Biochemist: How does this 74-residue minibinder sit on its target, the Brachymonas denitrificans sensor of blue light using FAD?

Target: MPLFELLYVSTLAPGHTASVVAPSLKVARERNQCQDVTGLLVFNGERFCQQLEGPRDQVLDIMRSIEQDERHCNIVMLLQRELPERRFADFRLGYATVSESDPLDGLEGRSADDCMRCFLQLEKALDLG

Starting design: MSEAERRYERVLRRYEELRAAYRRRLRELGLPEPPPFVIRFYDDPRLEELEDEIIERMVELRELAREIRRERAQ

Folding the sequences together gives this model.
């Protein structure tokens, strides 16, 4: 059965702080396990960027819940496509924090392959603050 | 040193302790260690406890770093 992946960026909503991250990750870990989804979430203090992969219906179901979450806004889908094998098969979810100077904005307007390559490089270039 | 800076140092020390314990448990399980400031959620009760605490410390460090930058800009 073919896998599906998506990648989006969003902005932490006004009236919320980075304190939303820990409880969100607890829910996401359980959800991802139950629905056979894996992925990686990146946060730079202002913006989120997340990749999800797994069975198509489950990934899209999770994305619908993400789109309804009021703790973030300005959601932009960067790519959606079939995926031949998982990128993050070894764990249910990864979380990485990057500096505010990291160019999450630089992902928009790229081809899908360029966008994913840039996203995967963010995990390697981590800085807190 | 400001109060925020002192707290940052305390939270950083706690984060480093938690990260060391996380590394030890990963090694016991034969799992790869993720890069610094990265958490990968594996299925193990001890790792889950550490992951939760590490995430909370990471959030605190980011908030304190912002406070320190604001203080230094005044």
């Amino acid at each position: 059965m073919p896998l599906f992946e998506l990648l989006y960026v969003s902005t932490l909503a006004p009236g919320h702080t980075a304190s939303v991250v820990a409880p969100s990750l607890k829910v996401a870990r359980e959800r991802n396990q139950c629905q056979d989804v894996t992925g990686l979430l990146v946060f730079n203090g202002e913006r989120f960027c997340q990749q999800l992969e797994g069975p198509r219906d489950q990934v899209l179901d999770i994305m619908r819940s993400i789109e309804q979450d009021e703790r973030h806004c300005n959601i932009v889908m960067l790519l959606q496509r079939e995926l031949p094998e998982r990128r993050f098969a070894d764990f249910r979810l990864g979380y990485a924090t990057v500096s505010e100077s990291d160019p999450l904005d630089g992902l928009e307007g790229r081809s899908a392959d360029d966008c994913m390559r840039c996203f995967l490089q963010l995990e390697k270039a981590l800085d807190l603050g | 040193m400001s109060e925020a800076e002192r707290r940052y140092e305390r939270v950083l020390r706690r984060y480093e302790e938690l990260r060391a314990a996380y590394r030890r448990r990963l090694r016991e399980l034969g799992l790869p260690e993720p890069p610094p400031f990265v958490i990968r959620f594996y299925d193990d009760p001890r790792l889950e406890e550490l992951e939760d605490e590490i995430i909370e410390r990471m959030v605190e460090l980011r908030e304190l770093a912002r406070e320190i930058r604001r203080e230094r800009a005044q």

Structural biologist: The structures are modelled, so every effect on binding is a prediction rather than a measurement. The binder's strand, around residues 38 to 41, pairs backbone to backbone with the target strand spanning R92 to T97. Its second helix lays I55 and V59 against the target's A18, V21, A22 and L25. On either side, the binder's E51 and D52 form salt bridges with target R29, and its R66 and R69 with target E100.

Biochemist: With that as the parent sequence, what does R66Q do in the first round?

Structural biologist: It is predicted to be tolerated, with no real change. This helix arginine hydrogen-bonds to the backbone of target G45 and pairs with target E100, whereas glutamine only grazes them. Those bonds appear dispensable, but the parent sequence stays.

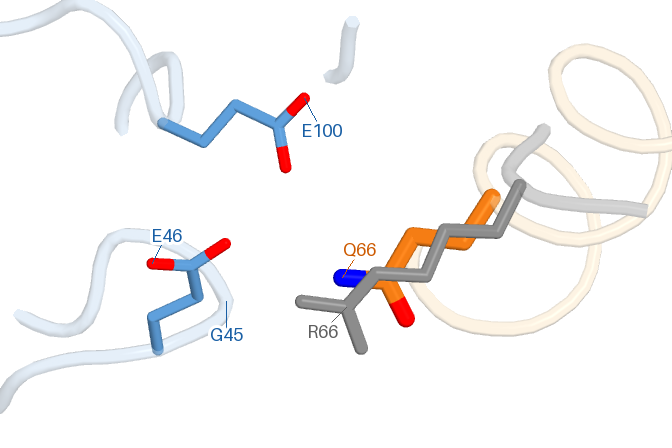
R66Q is shown with the old side chain gray, the new one orange and target G45, E46 and E100 blue. Here and below, any dashes link polar atoms that lie close in one sampled model; the description keeps to bonds found in a majority of the models.

Biochemist: What about V59R, in the same helix?

Structural biologist: That is predicted to be severely damaging. Valine rests against target A18 and V21, and the variant has no reliable placement. A long, charged side chain probably suits this small nonpolar patch poorly.

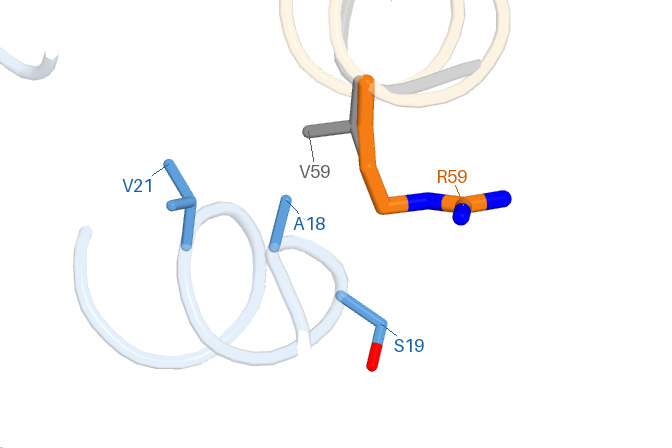
V59R is laid onto the earlier design's pose beside target A18, S19 and V21.

Biochemist: And R66K?

Structural biologist: Lysine is predicted to be tolerated, making little difference, and is not kept. It touches target E100 without arginine's salt bridge or bond to target G45, again suggesting an undemanding position.

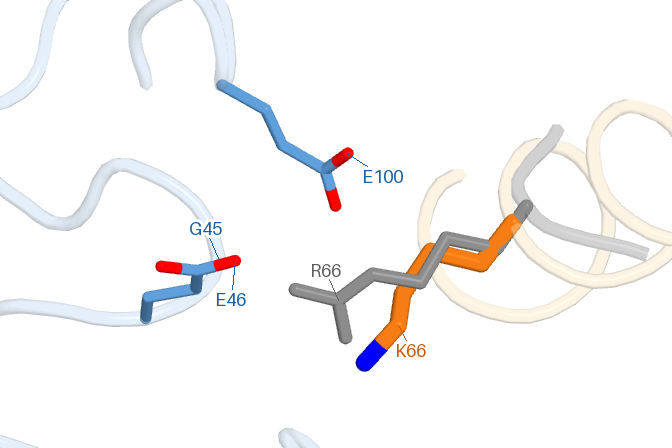
R66K appears with target G45, E46 and E100.

Biochemist: How does the strand respond to I39F?

Structural biologist: The substitution is predicted to be strongly damaging. Isoleucine shares a backbone hydrogen bond with target Y95, and phenylalanine leaves the binding mode uncertain. The backbone chemistry is unchanged, so the ring may be too bulky for the paired strands.

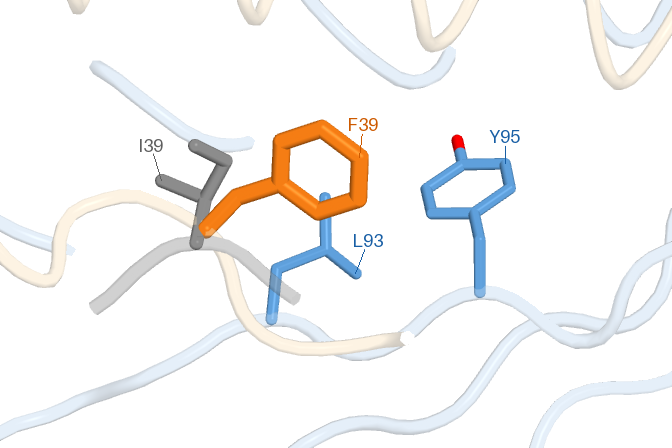
I39F is shown near target L93 and Y95.

Biochemist: What happens with E51D in the helix?

Structural biologist: It is predicted to be very damaging. Glutamate forms a salt bridge with target R29, while the variant finds no convincing fit. Aspartate keeps the charge but is one carbon shorter, so reach may matter.

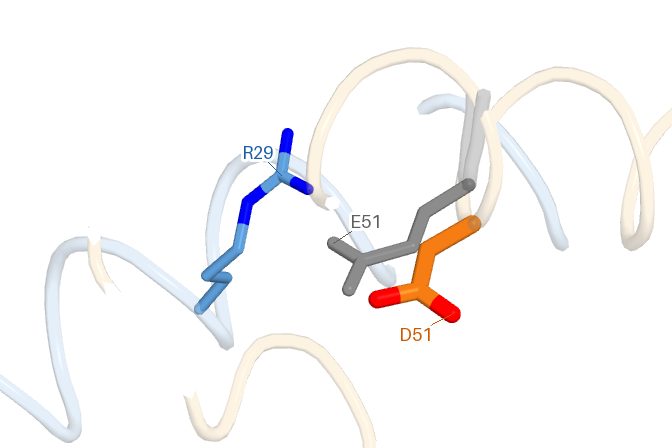
E51D is overlaid on the earlier design's pose with target R29.

Biochemist: And I55W, a turn further along?

Structural biologist: Tryptophan is predicted to be severely damaging. Isoleucine nestles against target A22, L25 and Y95, and no dependable complex emerges after the change. There is probably too little room for the double ring.

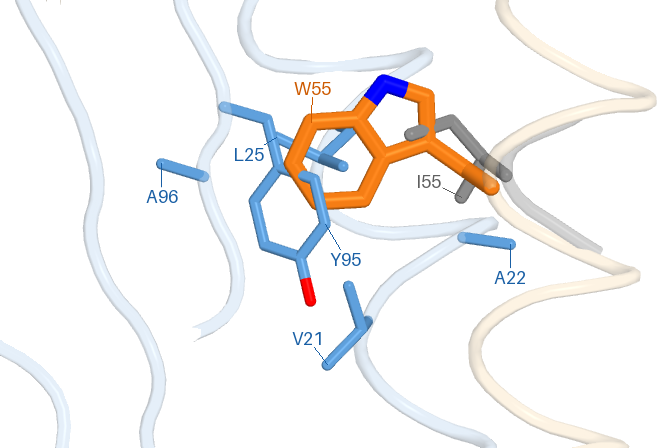
I55W is placed on the earlier design's pose near target A22, L25 and Y95.

Biochemist: What does R40M do in the strand?

Structural biologist: It is predicted to be highly damaging. Arginine lies against target F91 and forms a salt bridge with target E123. The variant cannot be placed with confidence, perhaps because methionine offers packing but no good polar partner for that carboxylate.

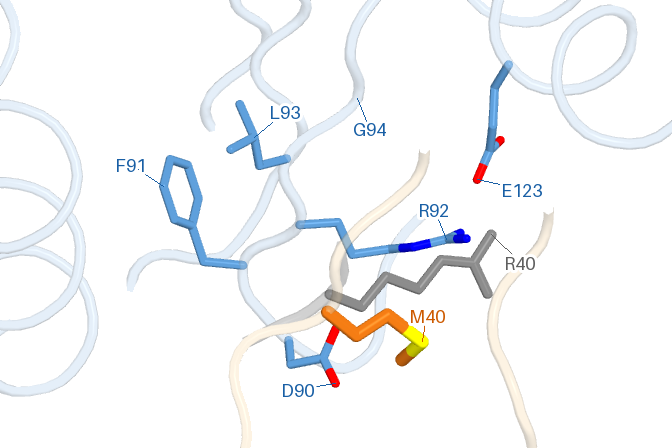
R40M is shown among target residues including F91, R92 and E123.

Biochemist: How do V38I and F41E fare together?

Structural biologist: The pair is predicted to be damaging. In the parent strand, V38 contacts target A96, E123 and L126, while F41 contacts target L25, R29 and L93. The variant's placement is unresolved. Putting a charge where a ring packs is a plausible cost, but neither substitution is tested alone.

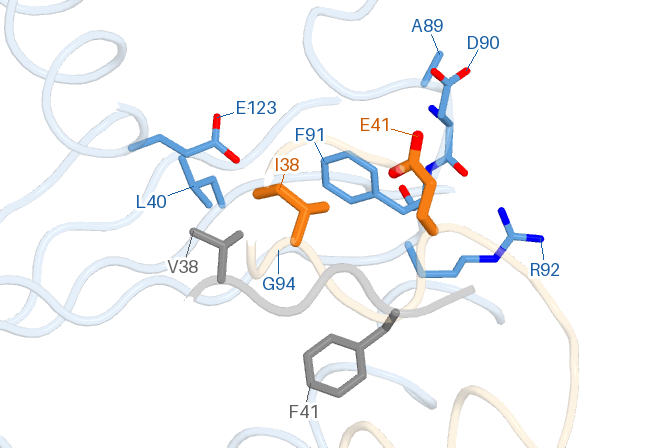
V38I and F41E are laid onto the earlier design's pose, with target residues including F91, R92 and E123.

Biochemist: And I39L with E51R?

Structural biologist: Together they are predicted to be strongly damaging. The parent residues bond to target Y95 and R29 respectively, and the variant has no trustworthy arrangement. The new arginine could repel target R29, though leucine's different branching might also disturb the strand.

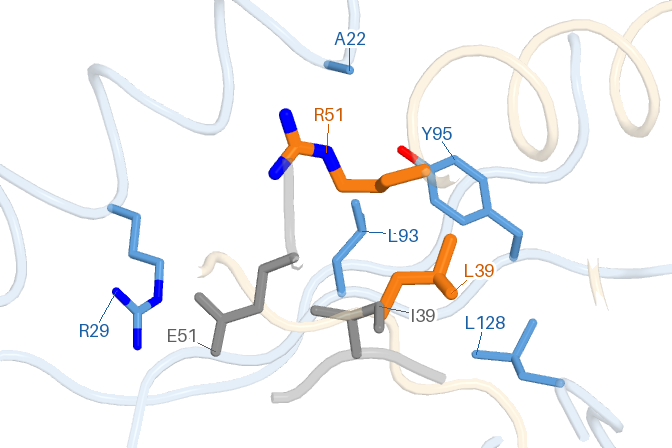
I39L and E51R appear with target residues including R29, L93 and Y95.

Biochemist: What about R69I, near the helix's end?

Structural biologist: This one is predicted to be damaging. The salt bridge to target E100 disappears, and isoleucine finds no lasting partner. Binder L61 also loses target L128, and binder R62 its bond to the backbone of target N44, so the charge pair may steady this end.

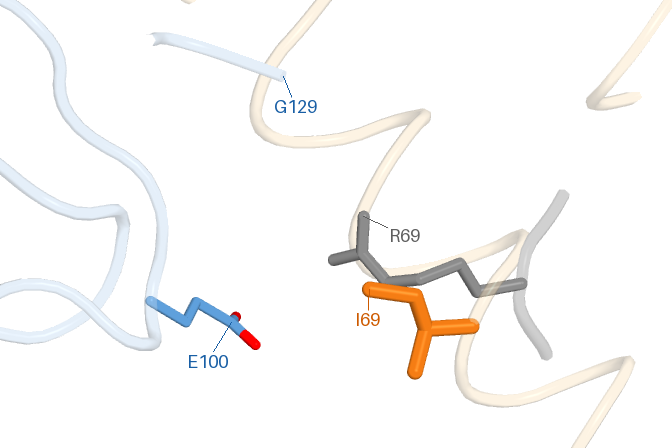
R69I is shown with target E100 and G129.

Biochemist: How does R40Y fare?

Structural biologist: It is predicted to be highly advantageous and enters the parent sequence. Tyrosine keeps the contact with target F91 and replaces the salt bridge to target E123 with a hydrogen bond. Binder D52 also goes from touching target K26 to forming a salt bridge with it. Given the methionine result, position 40 seems to need both packing and a hydrogen-bond donor, which tyrosine may present more rigidly than arginine.

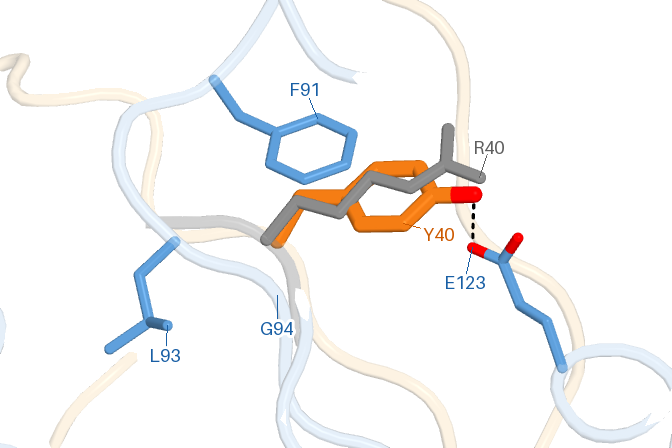
R40Y is shown beside target F91, L93, G94 and E123.

Biochemist: On that background, what does M58Q do?

Structural biologist: Glutamine is predicted to be damaging. Methionine reaches from the helix to target Y95 and T97, whereas glutamine meets target L128 instead. Target Y95 also loses binder I55 while gaining binder F41. A polar amide probably covers that aromatic surface less well.

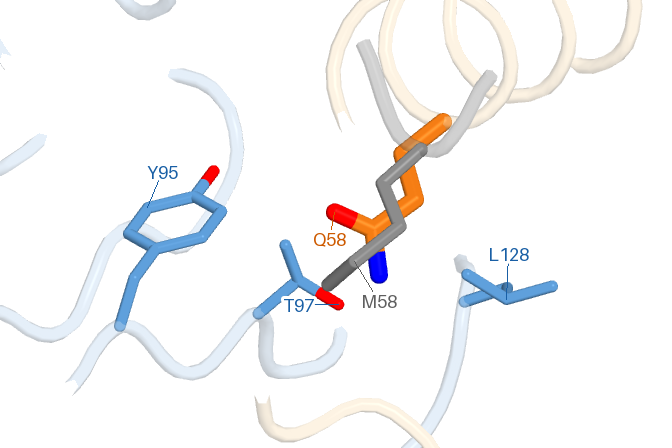
M58Q appears with target Y95, T97 and L128.

Biochemist: What about I39K with R62N?

Structural biologist: That combination is predicted to be severely damaging. Binder I39 pairs with target Y95, while R62 touches target N44 and G45 and hydrogen-bonds to target T97 and the V98 backbone. The variant's position is uncertain. A charge on the strand, a shorter reach from the helix, or both could be responsible.

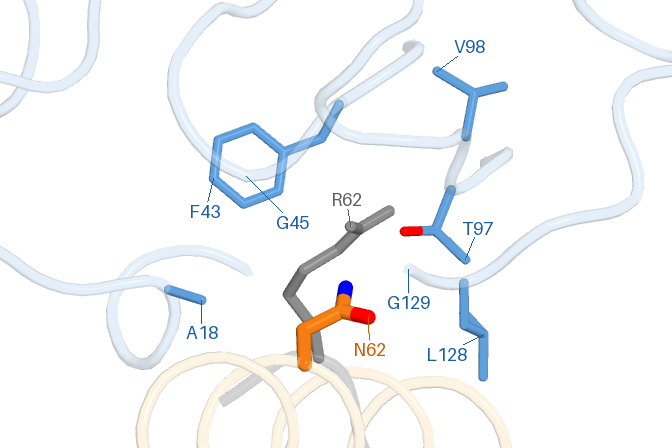
R62N is overlaid on the earlier design's pose near target G45, T97 and V98.

Biochemist: And D52E in the helix?

Structural biologist: It is predicted to be very damaging. Aspartate bridges to both K26 and R29 of the target, and glutamate yields no reliable complex. Since the charge is conserved, the extra carbon may spoil the geometry.

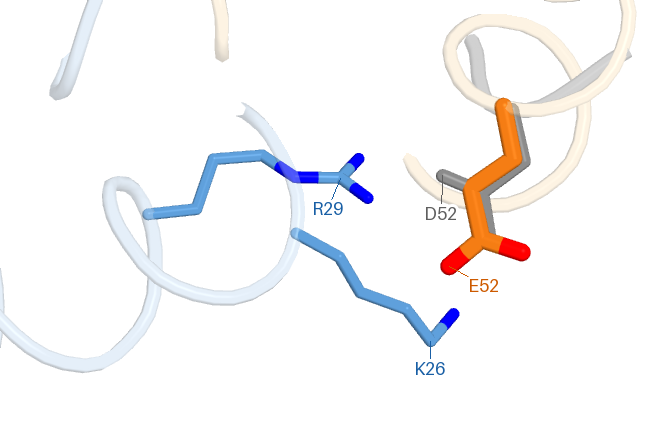
D52E is laid onto the earlier design's pose with target K26 and R29.

Biochemist: What does D43S do in the loop after the strand?

Structural biologist: Serine is predicted to be tolerated, essentially neutral, and is not carried forward. It keeps the hydrogen bond to target Q33 and adds contact with target R92. Shifts elsewhere may cancel out: binder E48 gains a salt bridge to target R29, for example, while binder D52 loses its bridge to target K26.

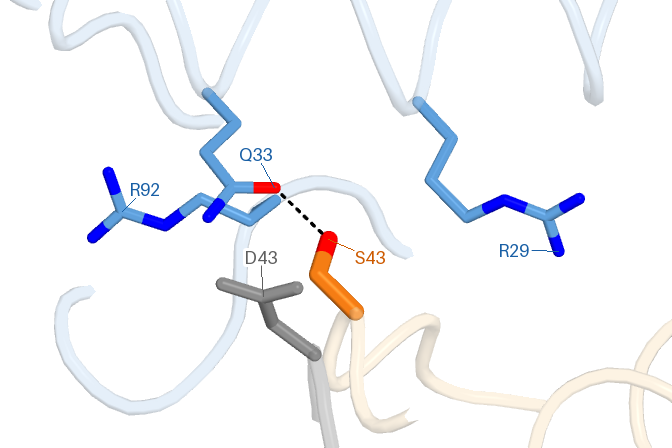
D43S is shown with target R29, Q33 and R92.

Biochemist: How does the round with F37N and R62Q go?

Structural biologist: The pair is predicted to be advantageous, and both join the parent sequence. At loop position 37, asparagine keeps the backbone pairing with target T97, trades contact with target L128 for A125 and L126, and adds hydrogen bonds to the backbones of target T97 and A125. In the helix, Q62 retains target G45 and the bond to the V98 backbone, and now rests against target T97 without bonding to it. Amides may suit these exposed backbone groups, but neither substitution can take the credit alone.

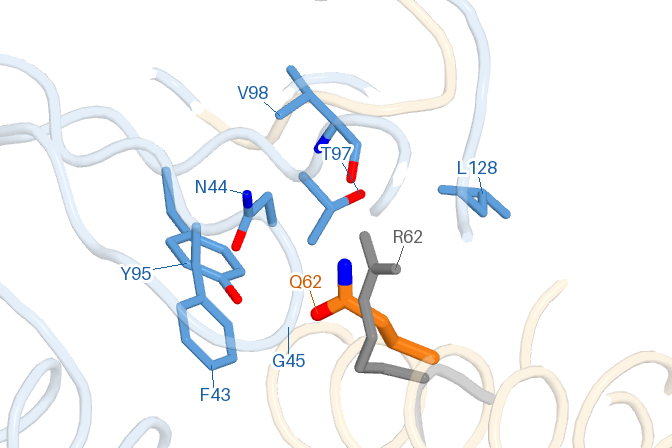
R62Q appears among target residues including G45, T97 and V98.

Biochemist: And I55A?

Structural biologist: Alanine is predicted to be advantageous and is kept. Isoleucine contacts target A22 and L25, whereas alanine only brushes L25. Binder E48 gains a salt bridge to target R29 and binder D43 settles against target Q33, though binder P36 loses target L126. The local contacts do not explain the gain, but a smaller residue may let the helix seat better, which also fits the tryptophan result.

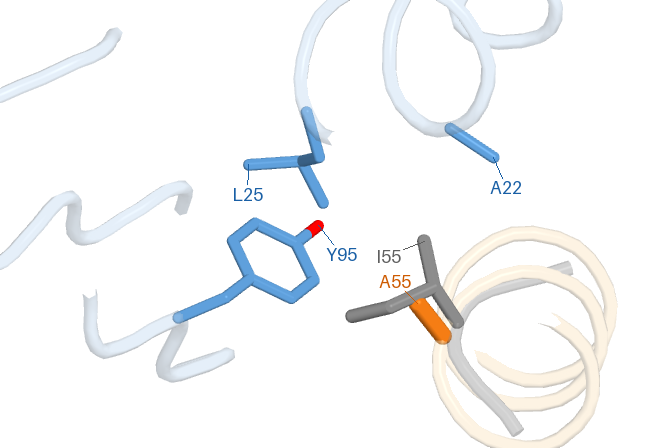
I55A is shown with target A22, L25 and Y95.

Biochemist: Which design comes out best overall?

Structural biologist: The one carrying F37N, R40Y, I55A and R62Q. It is predicted to be far better than the start, with a confidently modelled interface.

Final design: MSEAERRYERVLRRYEELRAAYRRRLRELGLPEPPPNVIYFYDDPRLEELEDEIAERMVELQELAREIRRERAQ

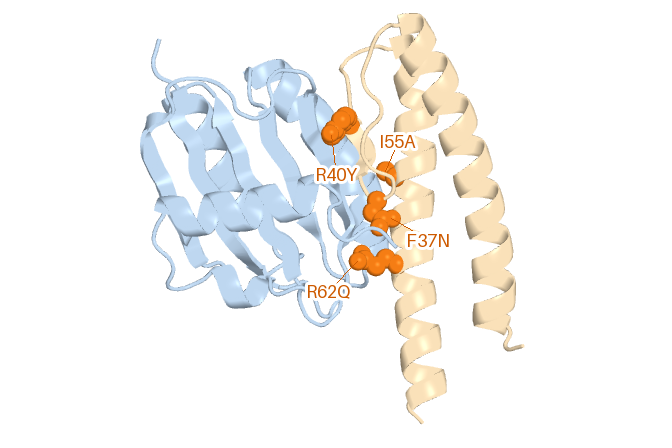
The whole final complex shows the target in pale blue and the binder in pale orange, with side chains that differ from the start as orange spheres.

Biochemist: So what does this target want from a binder?

Structural biologist: The predictions favor a strand paired with the target's R92 to T97 stretch, with binder I39 beside target Y95, Y40 meeting target F91 and E123, and F41 against target L25, R29 and L93. Along the helix, they favor a small residue at 55 and nonpolar M58 and V59 covering target Y95, A18 and V21. Amides at binder positions 37 and 62 are favored as a pair.

Around that core, they favor aspartate at 52 facing target K26 and R29, glutamate at 51 although its salt bridge is absent from the final model, and arginine at 69 facing target E100. Binder positions 43 and 66 accept the polar replacements tried. The predictions argue against large rings at 39 or 55, arginine at 59, glutamine at 58, losing the hydrogen-bond donor at 40, and treating aspartate and glutamate as interchangeable at 51 or 52.